The target is the bacterial acyl-CoA thioester hydrolase YbgC.

Target sequence: MFVFDHQIRVRYAETDQMGYVYYGNYAAFYEIARTEMLRSTGISYKELEEMGVMLPVTEMKTKYLKPGKYDDLITIRVTIRKKPAVRIVFEYELFNESGELLNQGETTLVFVNMEKNKPCMPPQVFLDKMSKYFN

Starting minibinder: MRRRRRLAIEIIIENNGKFSIAIKDPNKLLFSLVLEPEDYKASVEVSDPDPGSSLDPEMMFYINKLINYALTLDFKKLNKVWREFEEKFVS

Here is the predicted structure of the unmutated complex.
Amino acid sequence: MFVFDHQIRVRYAETDQMGYVYYGNYAAFYEIARTEMLRSTGISYKELEEMGVMLPVTEMKTKYLKPGKYDDLITIRVTIRKKPAVRIVFEYELFNESGELLNQGETTLVFVNMEKNKPCMPPQVFLDKMSKYFN
Amino acid sequence: MRRRRRLAIEIIIENNGKFSIAIKDPNKLLFSLVLEPEDYKASVEVSDPDPGSSLDPEMMFYINKLINYALTLDFKKLNKVWREFEEKFVS
């Protein structure tokens, strides 16, 4: 499996009037972390799109456990457990500095051929980059 | 112009005292508040089968309050916000 950590600092713009992370902003945190995860492989979202393949989110699940707060340093652990095919599933765990689990998420994304607007397999170069993490 | 969205409520009580309230929008959203009295905590689960579409901003405002009051165990404010949410959005 592939595991990747990314850190963010919670800003005022991401919180409500109670100083807690607005629930919808966890989706943006997920997107930031999976974007950096893919970039780390050498094949970013931008490069996939330049190859004519987009990767939209088709399903999201979120579990809220403890509130994120203004100025928290959150570690986002992103995990891909199954080798990507037409679908790629990202799992997220968000930890504060004391190691408390704040939030868990899951996004299902689908590779789509942009010209045909149809589901497709990822480019072979992407699969090659990912192969070392899977049996 | 548009009628209120119809939401269903499911209440599940488990033998270990765990208590769940699920709010279902069959076309968009499954929201579940879970209370775990043995651990003195709450959690909220949200499933979104169409994440590219937007919820009603007023509903989103209430959902955020429900989540954060539940997570902080502020049951007085949670109950007040819940009654308002239920009156506005739940059939």

All structures here are modelled, and all effects on binding are predicted from those models rather than measured.

What follows from giving the starting binder, our first reference, leucine in place of both Glu45 and Asn68? The variant ranks lower, with no reliable pose. In the reference, loop residue Glu45 has a salt bridge to target Lys63, and helix residue Asn68 a hydrogen bond to target Asp16. Leucine's side chain can form neither.

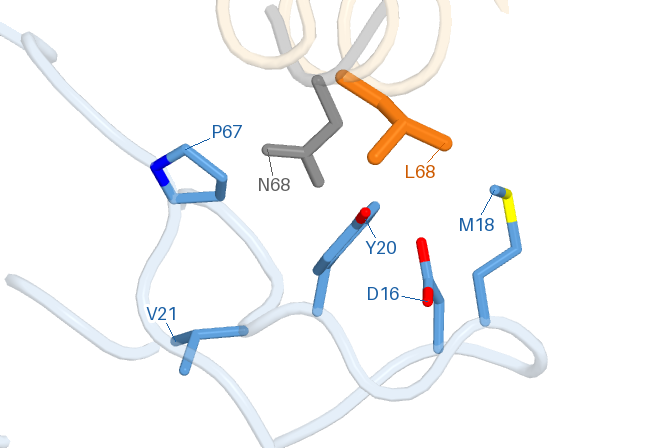
Leucine (orange) in place of Asn68 (gray), with target residues including Asp16 and Tyr20 in blue. Throughout, dashed lines are the polar contacts of just the one model drawn; some don't hold up in repeat predictions, and the text doesn't count them.

How does the binder fare with glutamate in place of Pro51 and methionine in place of Lys65? It ranks lower, and its placement is uncertain. Lys65 has no stable contact in the reference, whereas Pro51 lies against target residues 57–60, making the loss of that rigid loop residue the likelier cause.

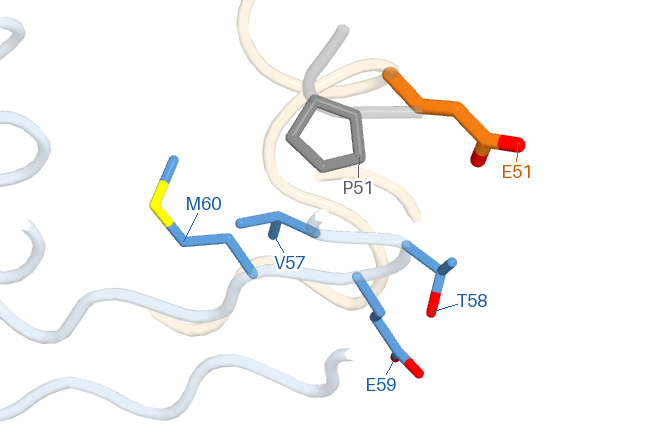
Glutamate in place of Pro51, overlaid on the reference pose beside target Val57 through Met60.

What about isoleucine in place of Val44 and valine in place of Leu71? The pair is predicted to be damaging, leaving no clear pose. Both original residues touch target Tyr64. Leu71 also reaches target Leu65, Lys66 and Pro67, a patch the shorter valine may not cover.

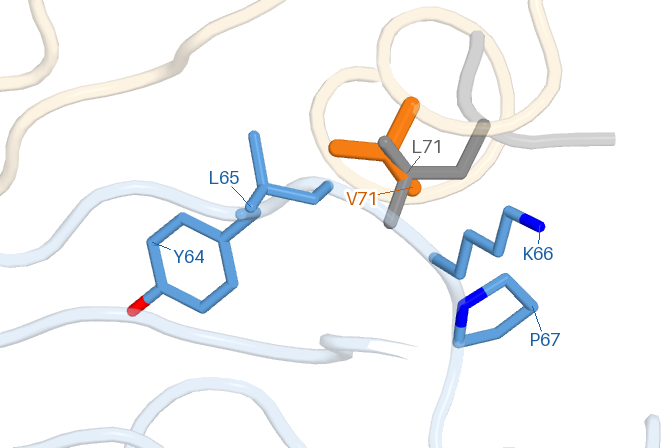
Valine in place of Leu71, near target Tyr64 through Pro67.

Where does alanine in place of both Val46 and Asn64 leave the design? It ranks lower and cannot be reliably positioned. In the reference, Val46 rests on target Tyr64, while Asn64 hydrogen-bonds to target Asp16 and the Tyr23 backbone. Alanine offers less packing surface and no polar side chain.

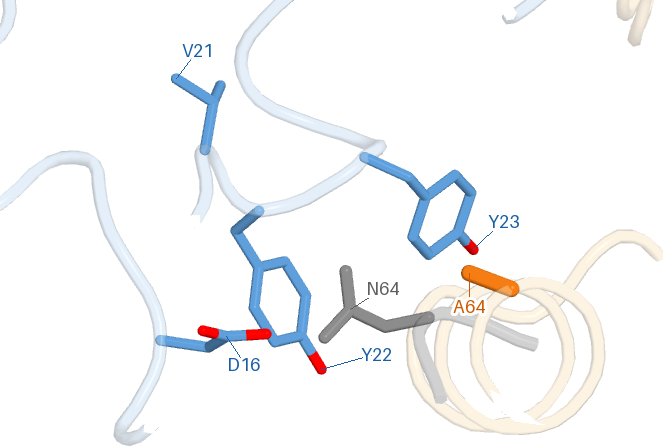
Alanine in place of Asn64, overlaid on the reference pose near target Asp16 and Tyr23.

What happens with valine in place of Asn64 and phenylalanine in place of Asn68? These mutations are predicted to be damaging, and the pose is unresolved. Both asparagines hydrogen-bond to target Asp16, so hydrophobic replacements probably leave its carboxylate without partners.

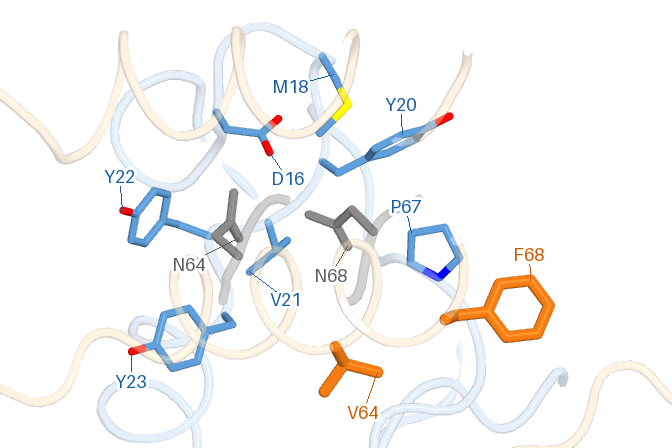
Valine and phenylalanine in place of Asn64 and Asn68, overlaid on the reference pose near target Asp16.

How do valine in place of Ile63 and histidine in place of Asn68 compare with the reference? They rank lower, without a dependable pose. Valine may weaken Ile63's packing against target Tyr23, and histidine, although polar, may fit target Asp16 poorly from this position.

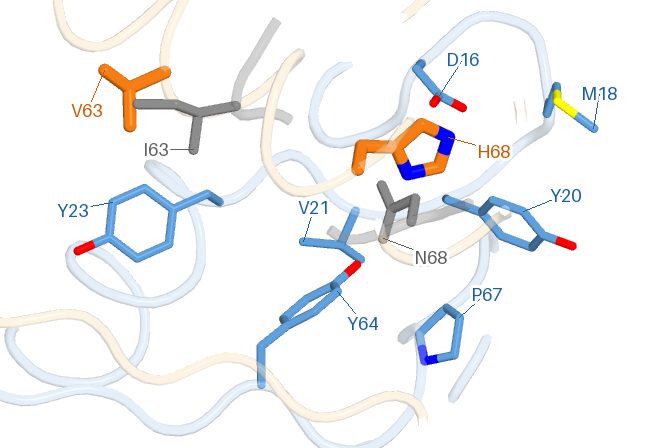
Valine and histidine in place of Ile63 and Asn68, with target Tyr23 and Asp16.

What does aspartate in place of both Val46 and Asn64 do? The predicted effect is damaging, and no convincing complex emerges. In the reference arrangement, one new negative charge would meet target Tyr64's ring and the other would face target Asp16, inviting repulsion.

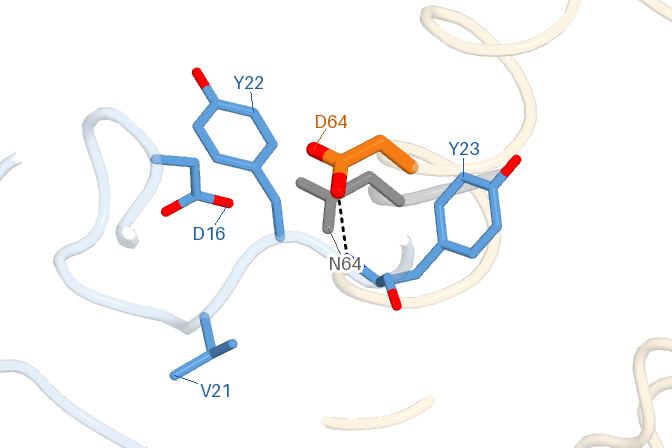
Aspartate in place of Asn64, near target Asp16 and Tyr23.

And tryptophan in place of both Ile63 and Leu71? This variant ranks lower, with its position in doubt. The original helix residues already touch target Tyr23 and Tyr64 respectively, so large indole rings may crowd the interface.

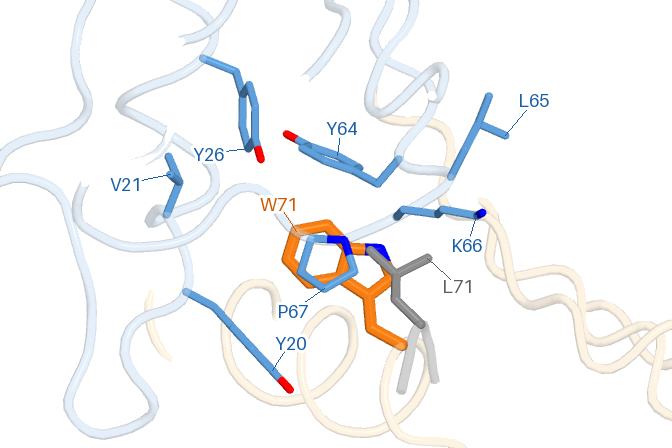
Tryptophan in place of Leu71, near target Tyr20, Tyr64 and Pro67.

What comes of glutamate in place of Ala42 and leucine in place of Tyr69? The design ranks lower and lacks a trustworthy pose. Loop residue Ala42 only grazes target Leu65, while helix residue Tyr69 lies against target Met18. Either added charge or lost aromatic packing could matter.

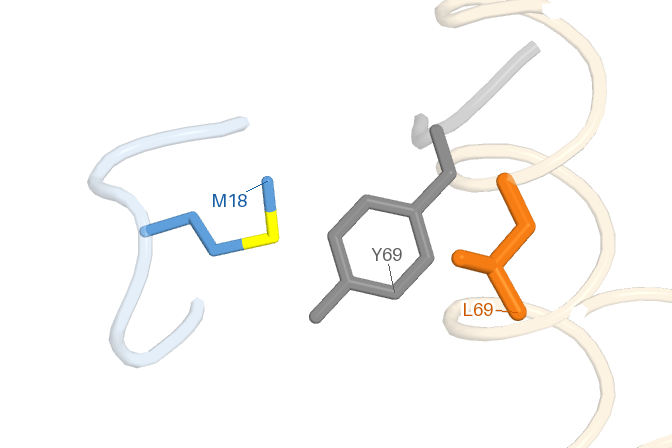
Leucine in place of Tyr69, beside target Met18.

What if leucine in place of Tyr69 accompanies isoleucine in place of Val44? The combination is predicted to be damaging, with no settled placement. Packing against target Met18 or Tyr64 may suffer, but neither mutation is tested alone.

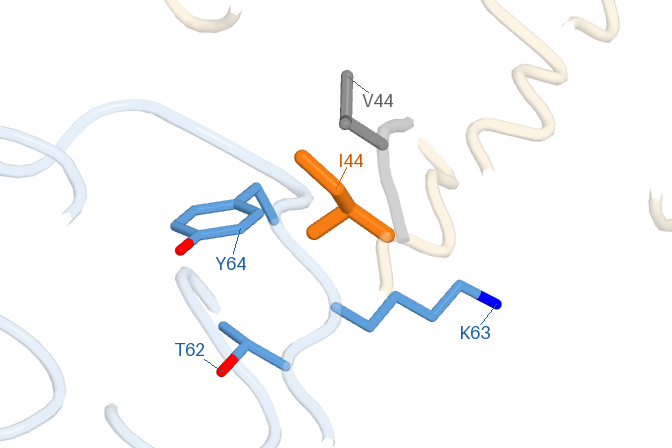
Isoleucine in place of Val44, overlaid on the reference pose beside target Thr62 through Tyr64.

How does a round with leucine in place of Ile63 and proline in place of Asn68 turn out? The variant ranks lower, and where it sits on the target is uncertain. On the reference's helix, Ile63 rests against target Tyr23, while Asn68 hydrogen-bonds to target Asp16 and touches target Tyr20. Proline cannot donate that hydrogen bond and may distort the helix, and leucine's different branching may also alter the fit against Tyr23.

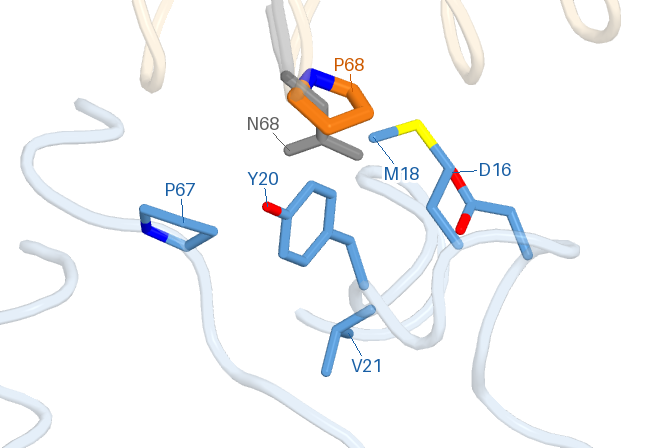
Proline in place of Asn68, near target Asp16, Met18 and Tyr20.

How does the design respond to asparagine in place of Val44 and histidine in place of Met60? It ranks far higher and becomes the reference. On the helix, His60 keeps methionine's packing against target Tyr23 and adds a hydrogen bond to it.

The pose also shifts. Binder loop residues 44, 45 and 46 give up their bonds to target Tyr64, Lys63 and Thr62 respectively, while Ile11 and Ile12 in the binder's first strand now meet target Tyr64 and Lys61. Releasing the loop may let this strand pair with the target's strand, though the two mutations' contributions cannot be separated.

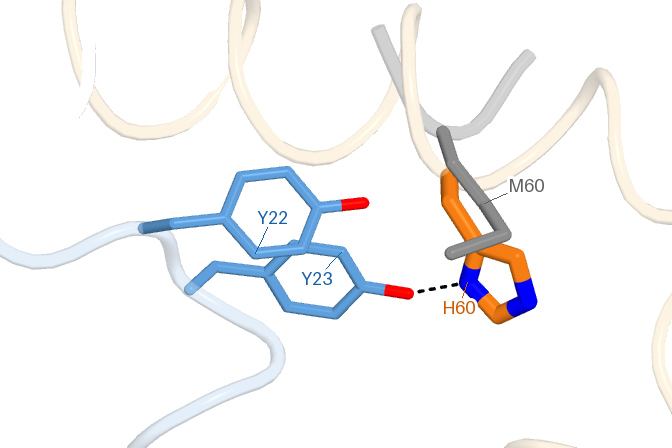
Histidine in place of Met60, beside target Tyr22 and Tyr23.

What is the effect of histidine in place of Asn64 and lysine in place of Asn68? The pair is predicted to be advantageous, and both are carried forward. His64 preserves the hydrogen bonds to target Asp16 and the Tyr23 backbone. Lys68 trades a hydrogen bond to Asp16 for a salt bridge while still lying against target Met18 and Tyr20. Charge pairing plausibly helps, though histidine may contribute too.

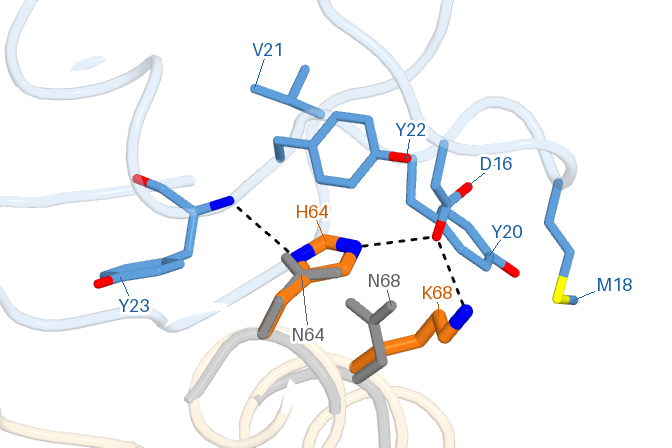
Histidine and lysine in place of Asn64 and Asn68, with target Asp16, Tyr20 and Tyr23.

Where do serine in place of Glu10 and tyrosine in place of Ile11 put the design? It ranks far lower, with no credible pose. Serine cannot keep Glu10's salt bridge to target Lys63. Ile11 touches target Tyr64 and forms a backbone hydrogen bond with target Thr62, a pairing that bulkier tyrosine might disturb.

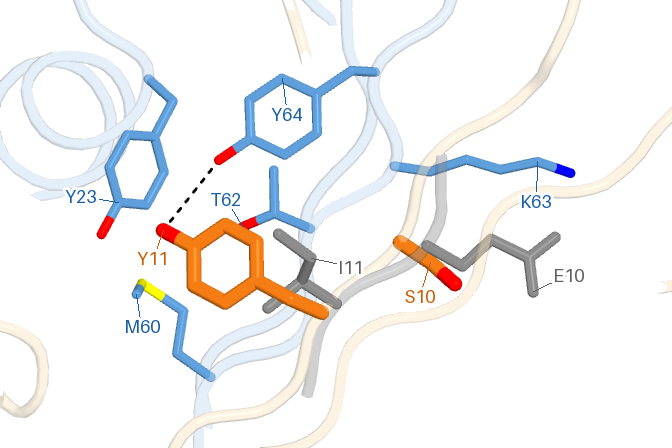
Serine and tyrosine in place of Glu10 and Ile11, near target Thr62 through Tyr64.

What about a round with alanine in place of Ile11 and arginine in place of Lys68? It is predicted to be severely damaging, and the binder's placement becomes unclear. Alanine likely sacrifices packing against target Tyr64. Arginine keeps the positive charge, but its broader tip may meet target Asp16 differently, so either could be responsible.

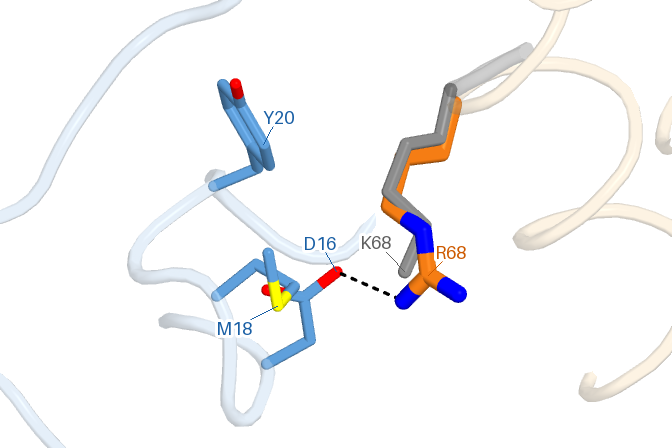
Arginine in place of Lys68, with target Asp16, Met18 and Tyr20.

How do histidine in place of Glu45 and methionine in place of Pro49 fare? The variant ranks higher and takes over as the reference. Both positions lie in a loop: 45 has no lasting target contact before or after, and 49 touches target Glu31 in both designs. The contacts do not explain the gain.

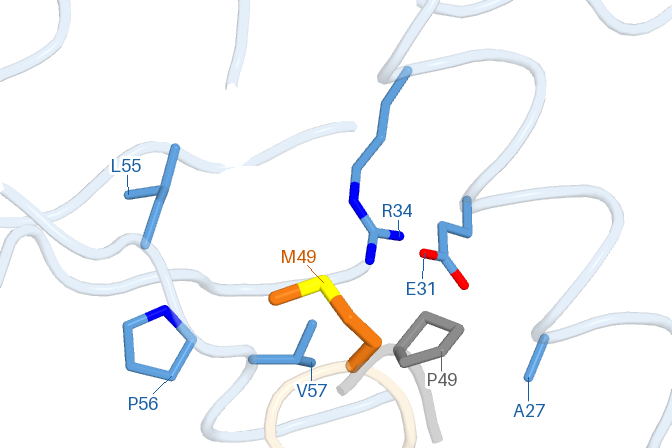
Methionine in place of Pro49, near target Glu31, Arg34 and Val57.

What results from tyrosine in place of Arg5 and valine in place of Asn44? The design ranks far lower, so the reference stays. Position 5 makes no steady contact either way, but the pose shifts. The restored Val44 touches target Tyr64 and bonds to the target's Thr62 backbone, binder Ala42 replaces Ile9 against Tyr64, and binder His45 hydrogen-bonds to target Glu59. This suggests that valine helps the loop compete with the binder's first strand, although an effect of Tyr5 cannot be excluded.

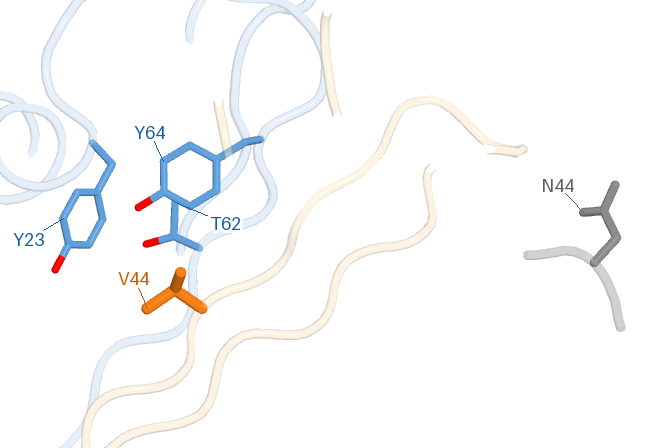
Valine in place of Asn44, with the reference binder overlaid on the new pose near target Thr62 and Tyr64.

The best design ranks far higher than the start and has a confidently predicted interface. It carries the new residues Asn44, His45, Met49, His60, His64 and Lys68.

Final sequence: MRRRRRLAIEIIIENNGKFSIAIKDPNKLLFSLVLEPEDYKASNHVSDMDPGSSLDPEMHFYIHKLIKYALTLDFKKLNKVWREFEEKFVS

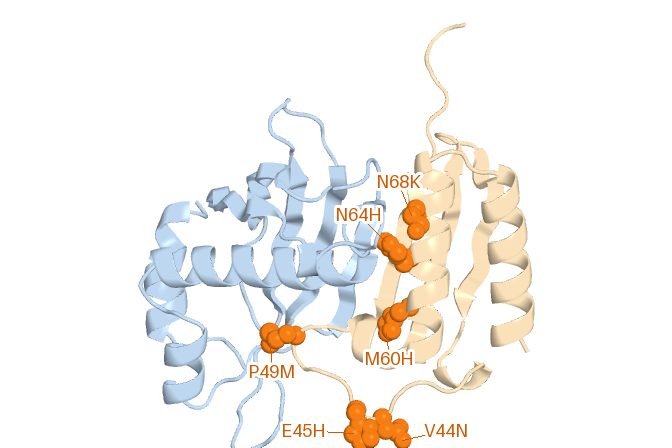
The final complex, with the target pale blue, the binder pale orange and the mutated side chains as orange spheres.

The predictions favor a binder that pairs its backbone with target residues 58–64, here through binder positions 9, 11, 13 and 15. Along that strand, they favor aliphatic side chains at 9 and 11 against target Tyr64, and an acid at 10 opposite target Lys63. On the binder's helix, the preferred combination is histidine at 60 and 64 for hydrogen bonds to target Tyr23 and Asp16, lysine at 68 for Asp16's charge, and medium-sized hydrophobic residues at 63, 67 and 71 over target Tyr23 and Tyr64.

The models disfavor hydrophobic or acidic partners for target Asp16, shrinking or enlarging binder residues 11, 63 and 71, and a valine at 44 that may draw the loop onto the target's strand. Because every round pairs two mutations, these preferences for single positions remain inferences.